The binder covers a largely helical surface of LYR motif-containing protein 2 from Bdelloidea, where charged side chains lie among aromatic and other hydrophobic ones.

Target sequence, possibly a single domain of the protein: MNQLSLKHFIVRSQVVALYRDIMRTLLKIDDQDYRKEMREWARTEFNRCRKLTDLGEIRTQVALGRRHLNELKLTMQMAS

Starting nanobody (VHH): QVQLVESGGGSVQAGGSLRLSCAASGYSASSYTTGWFRQAPGKEREGVAALNGILGKTYYADSVKGRFTVSLDNAKNTVYLQMNSLKPEDTALYYCAAIDFPPRRPLDPSEYDYWGQGTQVTVSA

Structure prediction before any mutation:
């Protein structure tokens, strides 16, 4: 495995980890309709990100997804 | 740079139709949620319709259900608001807005990050 293949493997693993974290967080949403919508949105975004080939673009999407997830978690904590 | 430009406003008699366009640039409208909002003089901005571009799910205020339809043309990167059976009460400045994350309240203007400049709709009795 060359350095470019290793970097792609690491970034792909980050996409999978982000998706798992998002799906775990979505299970905690009380509103059934919003939970369903967010689950469908997350699955669609994950499948789109799997098709990306540019490493920089993938990293940008992972960072953006992490930011949205953190904001969602904070909102859910404050609502309790 | 995310930009939205509304067009298609104008004057029409009650019972008429207009189609508003929200031309998006700097992002793909099929990846965002787009909302339509309106503000009449002396009133607060209110949600009219919204479209989740990824899921194709639509939302309407009760006052416009059955009369207004929101849709997306992917090839033109443009969201439309078809307004039928127009009433004088529909007279307002109409805005489109967008966000890259599904809002909890799609008809709440505070949920949206990016805004157009607005297009005037005037409905005569």
């Amino acid at each position: 495995m060359n350095q470019l293949s290793l970097k792609h493997f690491i970034v792909r693993s980050q996409v999978v980890a982000l998706y798992r974290d998002i799906m775990r967080t979505l299970l905690k949403i009380d509103d059934q309709d919003y939970r369903k919508e967010m689950r469908e949105w997350a699955r669609t975004e994950f499948n789109r990100c799997r098709k990306l080939t540019d490493l920089g673009e993938i990293r940008t999407q992972v960072a953006l997804g992490r930011r949205h997830l953190n904001e969602l978690k904070l909102t859910m904590q404050m609502a309790s | 740079q995310v930009q939205l430009v509304e067009s298609g406003g104008g004057s029409v008699q009650a019972g008429g139709s207009l189609r508003l366009s929200c031309a998006a640039s700097g992002y793909s409208a099929s990846s965002y949620t787009t909302g339509w909002f309106r503000q009449a003089p002396g009133k607060e901005r209110e949600g009219v319709a919204a479209l989740n571009g990824i899921l194709g799910k639509t939302y309407y205020a009760d006052s416009v259900k059955g009369r207004f339809t929101v849709s997306l043309d992917n090839a033109k990167n443009t969201v439309y608001l078809q307004m039928n059976s127009l009433k004088p009460e529909d007279t307002a400045l109409y805005y489109c807005a967008a966000i890259d994350f599904p809002p909890r309240r799609p008809l709440d203007p505070s949920e949206y990050d990016y805004w157009g400049q607005g297009t005037q709709v005037t409905v005569s009795a």

All structures and outcomes here come from computation, not from measurement. Numbering runs sequentially along each chain, without an antibody scheme.

Two binder loops form the starting interface. In CDR2, N52 and Y59 hydrogen-bond to target E37, while I54 and L55 lie against the same helix. In CDR3, F101 and P102 rest on target M38 and W41, and R104 on target Y34. Each variant makes substitutions in the baseline, the best binder design so far.

## Variant 1

Problem: What does D100E, a longer acid in CDR3, do?

Solution: Predicted binding is reduced. Binder D100 only grazes target W41, L64 and H68, yet the variant cannot be placed confidently on the target. Such light contacts do not explain the loss.

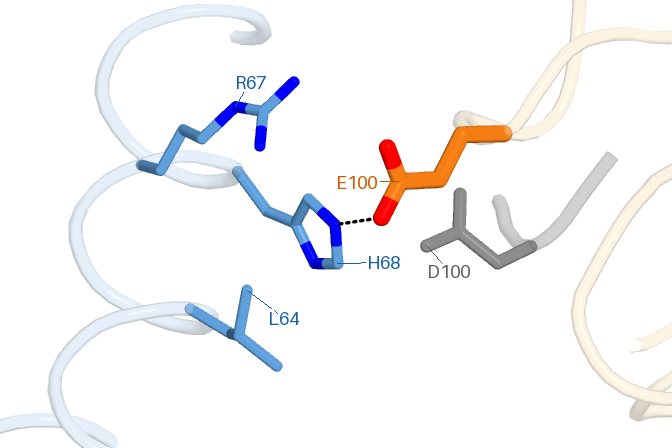
D100E near target L64, R67 and H68, with the old side chain gray, the new one orange and target residues blue. Each close-up shows one of several predicted models, with close polar atoms joined by dashes; the text follows the consensus of the predictions, so the two can differ.

## Variant 2

Problem: How does I54V+R104H, spanning CDR2 and CDR3, fare?

Solution: Predicted binding is improved, and this becomes the baseline. The smaller V54 keeps target W41 and T44 but leaves E45. H104 retains the contact with target Y34 and adds packing and a hydrogen bond to D31, in a target loop. Elsewhere, binder K57 gains a salt bridge to target E37, and binder D100 settles against target H68. The new polar contacts plausibly help, but neither substitution can be credited alone.

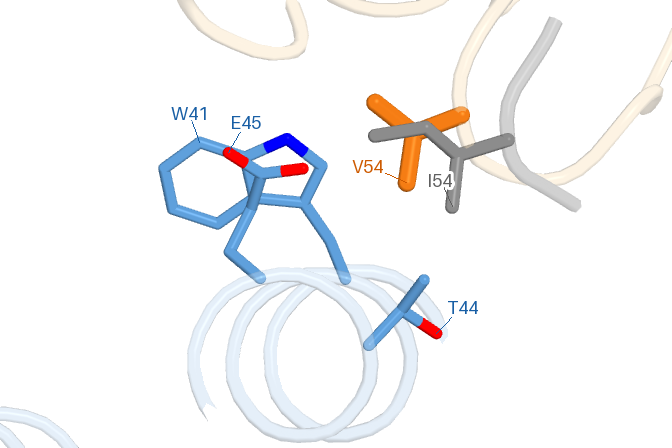
I54V beside target W41, T44 and E45.

## Variant 3

Problem: What follows from L55Y+Y59W+D100Y, which puts larger aromatics in both loops?

Solution: Predicted binding is greatly reduced, and no reliable pose emerges. In the baseline, L55 lies on target E40 and W41, Y59 hydrogen-bonds to target E37, and D100 forms a salt bridge with target R67 and hydrogen bonds with target H68. Added bulk or the lost charge could be responsible.

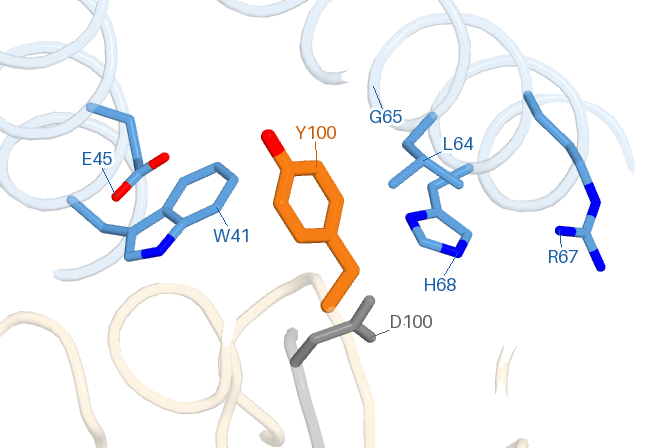
D100Y among target W41, L64, R67 and H68.

## Variant 4

Problem: What happens with Y59N+D100I+P102L in CDR2 and CDR3?

Solution: The trio sharply reduces predicted binding, leaving the pose uncertain. Binder P102 normally sits against target M38 and W41, its backbone hydrogen-bonded to target Y34. Leucine lacks proline's rigidity, isoleucine cannot pair with target R67, and asparagine may fall short of target E37. Any of these could contribute.

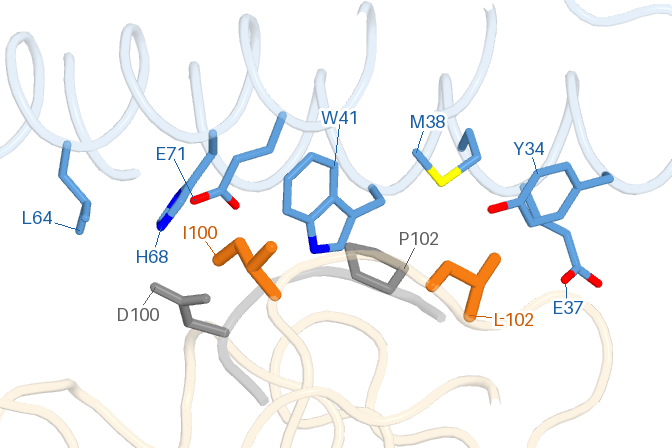
P102L and D100I near target Y34, M38, W41 and H68.

## Variant 5

Problem: How does H104M in CDR3 compare with the baseline?

Solution: Predicted binding is reduced. Methionine keeps target Y34 and reaches T75 and M76, but gives up target D31. The new packing apparently does not repay the loss of histidine's hydrogen bond to that acid.

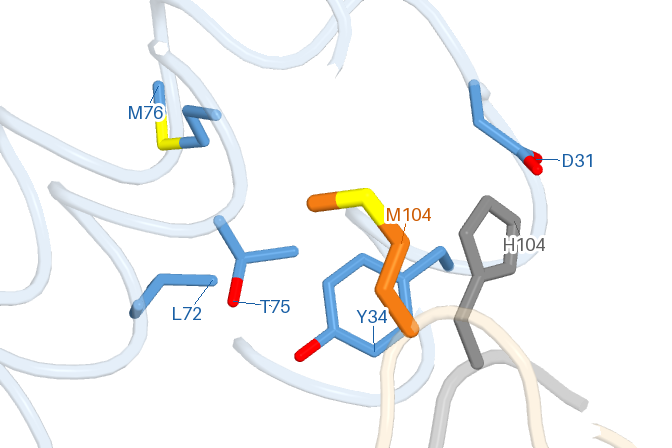
H104M with target D31, Y34, T75 and M76.

## Variant 6

Problem: What is the effect of S31Q+H104Y, in CDR1 and CDR3?

Solution: The pair reduces predicted binding. Binder position 31 only brushes target R48, before and after. Y104 lies against target Y34, L72, T75 and A79 and loses target D31, which makes it the likelier cause, although the pair cannot establish that.

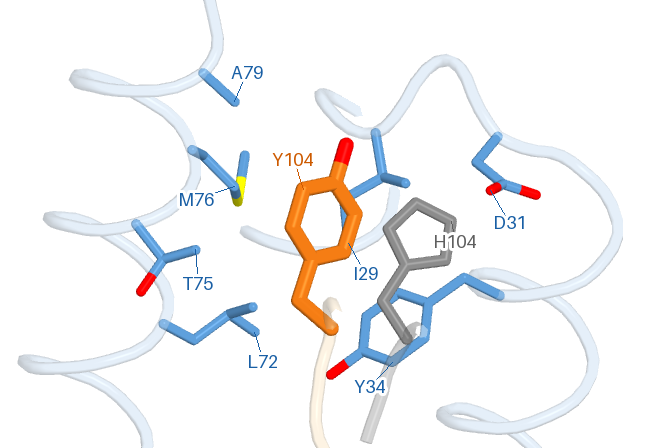
H104Y among target D31, Y34, L72, T75 and A79.

## Variant 7

Problem: Where does V54Y+K57H+F101I, across CDR2 and CDR3, lead?

Solution: Predicted binding is greatly reduced. The substitutions enlarge the residue on target W41 and T44, remove the lysine paired with target E37, and take away the ring touching target M38, W41, H68 and L72. With no trustworthy pose, the new contacts are unknown, and no single change can be blamed.

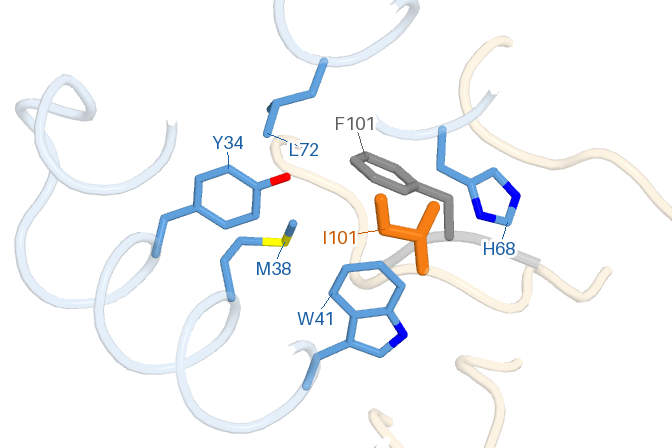
F101I near target M38, W41, H68 and L72.

## Variant 8

Problem: How does D100K+F101W+P103I, all within CDR3, perform?

Solution: Predicted binding is much reduced, and the binder has no dependable placement. Lysine puts a positive charge where D100 pairs with target R67, suggesting repulsion. Tryptophan may crowd target W41 and H68, and replacing P103, which only skims target Y34, may alter the loop's shape.

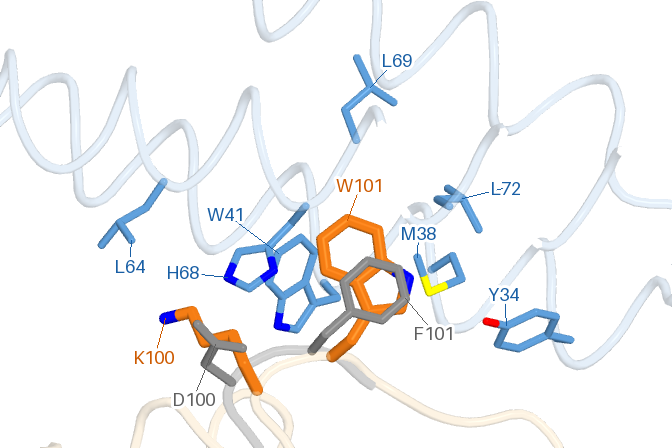
F101W and D100K near target M38, W41, L64 and H68.

## Variant 9

Problem: What does P103R, adding a charge to CDR3, do?

Solution: Predicted binding is essentially unchanged, so the baseline stays. Arginine replaces a faint touch on target Y34 with a salt bridge to target E71, while binder K57 loses its bridge to target E37. The gain and loss may offset each other.

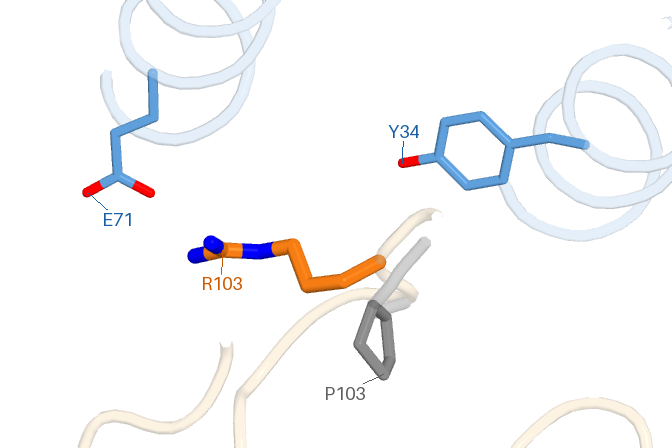
P103R with target Y34 and E71.

## Variant 10

Problem: How does H104Y fare on its own?

Solution: It reduces predicted binding. Tyrosine touches target Y34, L72 and T75 but not D31, and the bridge from binder K57 to target E37 also disappears. As with methionine, more hydrophobic contact seems a poor trade for histidine's bond to target D31.

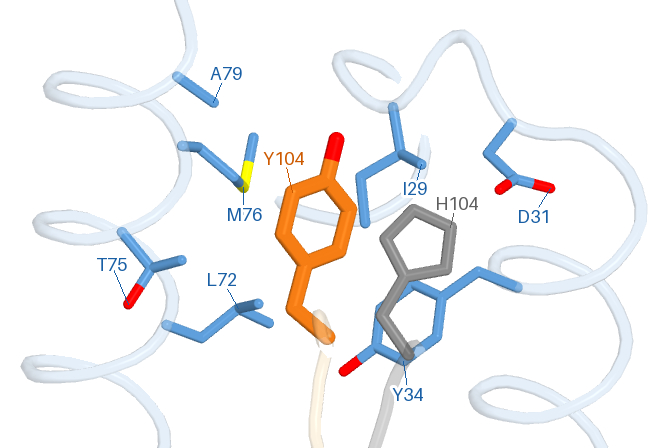
H104Y beside target D31, Y34, L72 and T75.

## Variant 11

Problem: What comes of L55V+H104N, which shortens a side chain in each of CDR2 and CDR3?

Solution: Predicted binding is sharply reduced, with no convincing pose. In the baseline, L55 rests on target E40 and W41, and H104 on target D31 and Y34. Asparagine can donate a hydrogen bond but may lack the reach and flat ring that suit this spot. The pair alone does not show which substitution is responsible.

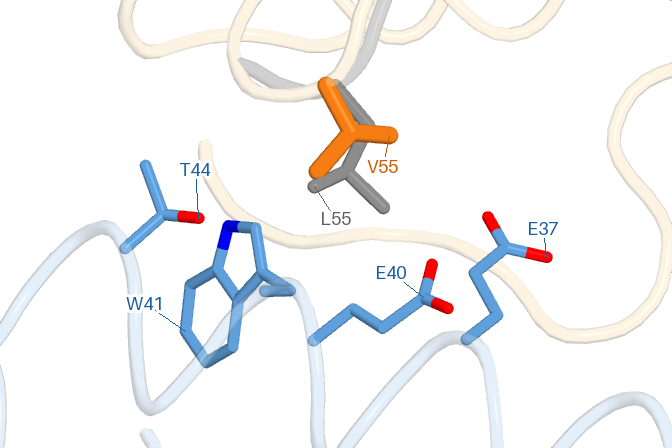
L55V, overlaid on the baseline pose, near target E37, E40, W41 and T44.

## Variant 12

Problem: What happens when CDR3 carries F101I alone?

Solution: Predicted binding is about unchanged, and the substitution is not kept. Isoleucine holds target M38 and H68 but loses W41 and L72, while binder K57 moves its salt bridge from target E37 to E40. An aromatic ring seems dispensable here, so F101I by itself does not explain variant 7.

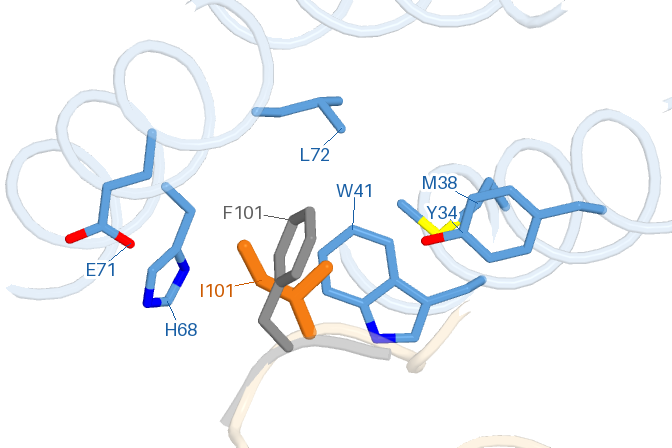
F101I among target M38, W41, H68 and L72.

## Variant 13

Problem: How does CDR2 respond to V54H+K57Y?

Solution: Predicted binding is reduced. H54 touches target T44 and hydrogen-bonds to E45, but leaves W41. Y57 trades the salt bridge with target E37 for packing there and a hydrogen bond to target E40. The new bonds may not make up for lost hydrophobic contact with the tryptophan, though the two substitutions are not separated.

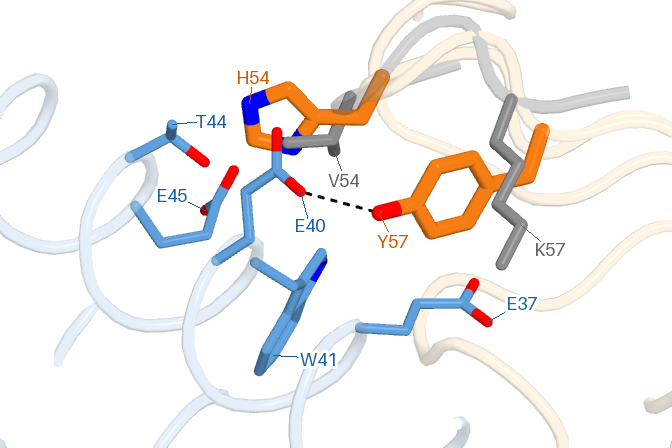
V54H and K57Y with target E37, E40, W41, T44 and E45.

## Variant 14

Problem: What does L55V in CDR2 do by itself?

Solution: It improves predicted binding and joins the baseline. Valine touches target E40 and W41, as leucine does. Binder K57 and Y59 now lie against target E37, although K57 loses its salt bridge and binder D100 its packing with target H68. The shorter side chain may let CDR2 sit closer. This points to H104N, or the combination, as the trouble in variant 11.

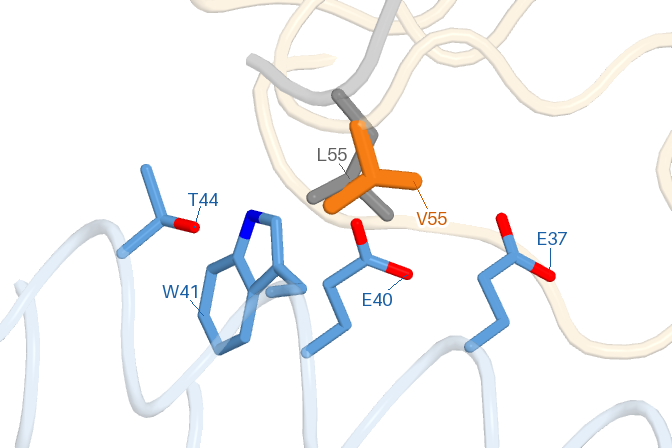
L55V beside target E37, E40, W41 and T44.

## Variant 15

Problem: What results from N52Y+Y59T+P102A in CDR2 and CDR3?

Solution: Predicted binding is greatly reduced, and the pose is unresolved. Both hydrogen-bond partners of target E37 are replaced, one by a bulkier residue and one by a shorter, along with the proline on target M38 and W41. Each loss could matter.

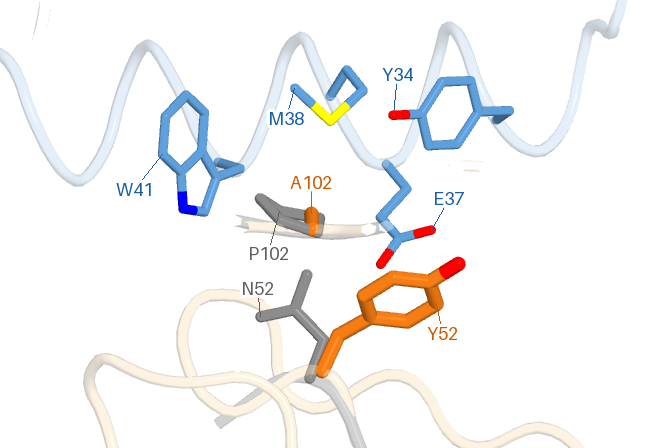
P102A and N52Y, overlaid on the baseline pose, near target Y34, E37, M38 and W41.

## Variant 16

Problem: How does F101L+P103R+D108R, all in CDR3, compare?

Solution: Predicted binding is improved, and all three enter the baseline. L101 keeps target W41 and H68, exchanging M38 and L72 for E71. R103 swaps a glancing contact with target Y34 for a salt bridge to target E71. Binder position 108 has no steady contact before or after. Added positive charge may suit this acid-rich surface, but P103R alone is neutral on an earlier baseline, so credit belongs to the set.

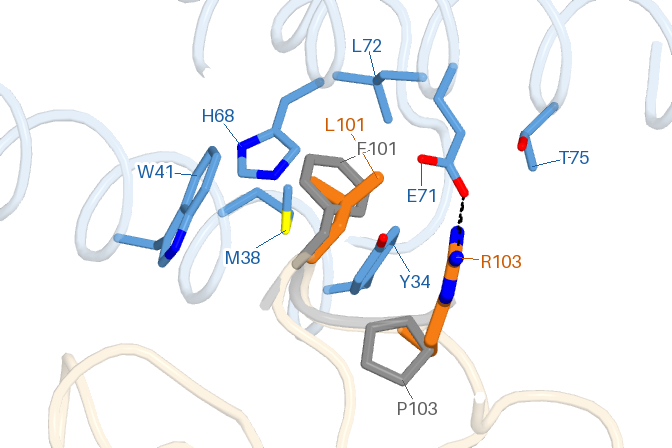
F101L and P103R among target Y34, W41, H68 and E71.

## Variant 17

Problem: What is the effect of N52Q+D100A+L101V, across CDR2 and CDR3?

Solution: Together they sharply reduce predicted binding. Q52 loses the hydrogen bond to target E37, and binder K57 also slips off that residue. A100 still touches target H68 but forms neither the hydrogen bond to it nor the salt bridge to target R67. V101 keeps only target H68, losing W41 and E71. Thinner contact in both loops probably explains the drop.

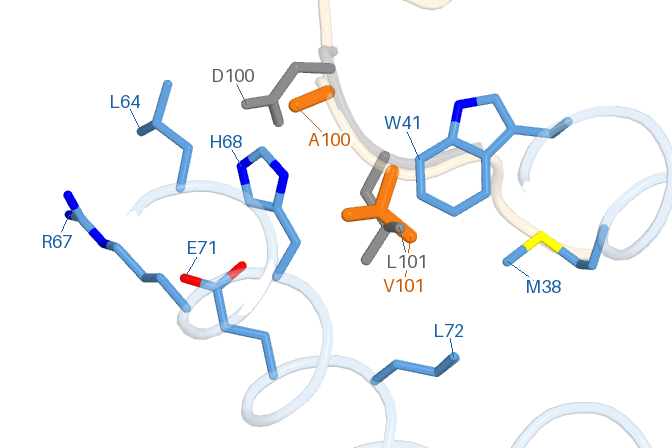
L101V and D100A near target W41, R67, H68 and E71.

## Variant 18

Problem: How does P102L in CDR3 fare alone?

Solution: Predicted binding is greatly reduced, with no credible pose. Proline's ring fits against target M38 and W41 and probably holds the backbone in position to hydrogen-bond with target Y34. The larger, more flexible leucine may do neither.

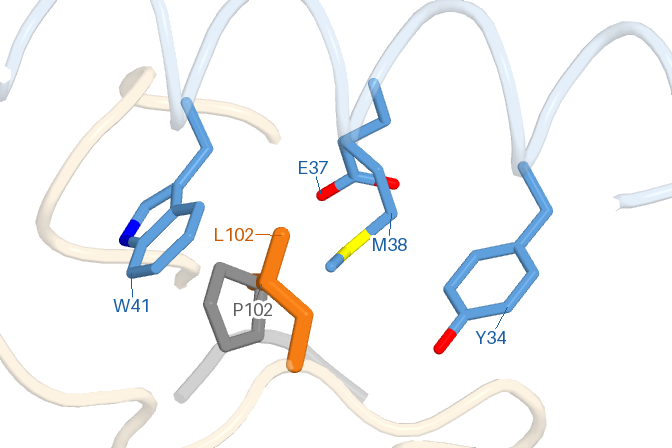
P102L with target Y34, E37, M38 and W41.

## The final design

The best design is variant 16, carrying I54V+L55V+F101L+P103R+R104H+D108R. Its predicted binding is greatly improved over the start, and its interface is modelled with confidence.

Final sequence: QVQLVESGGGSVQAGGSLRLSCAASGYSASSYTTGWFRQAPGKEREGVAALNGVVGKTYYADSVKGRFTVSLDNAKNTVYLQMNSLKPEDTALYYCAAIDLPRHRPLRPSEYDYWGQGTQVTVSA

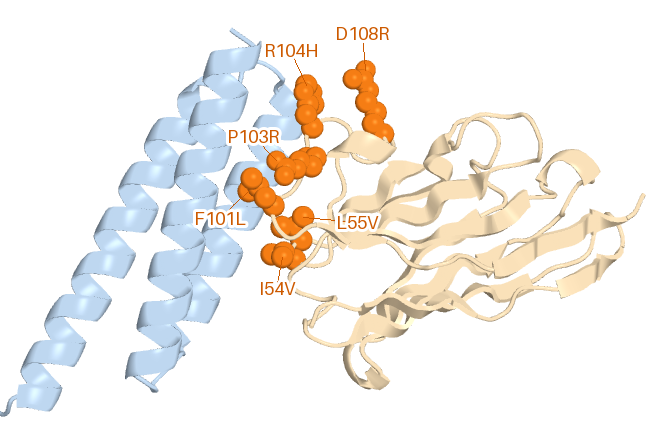
The final complex, with the target pale blue, the binder pale orange and side chains that differ from the start as orange spheres.

## What this target wants

In CDR2, the predictions favor compact hydrophobic residues, valine at 54 and 55, against target W41, with N52 and Y59 hydrogen-bonding to target E37. The salt bridge from binder K57 appears expendable.

In CDR3, they favor aspartate at 100 facing target R67 and H68, proline at 102 on target M38 and W41, and histidine at 104 meeting target D31 and Y34. Binder position 101 accepts phenylalanine, isoleucine or leucine, and arginine at 103 can pair with target E71, with a predicted gain seen only alongside F101L and D108R.

The predictions most directly disfavor glutamate at binder position 100, leucine at 102, and methionine or tyrosine at 104. Combined substitutions also argue, less certainly, against bulky rings at 54 and 55, removing the acid at 100, and replacing N52 or Y59.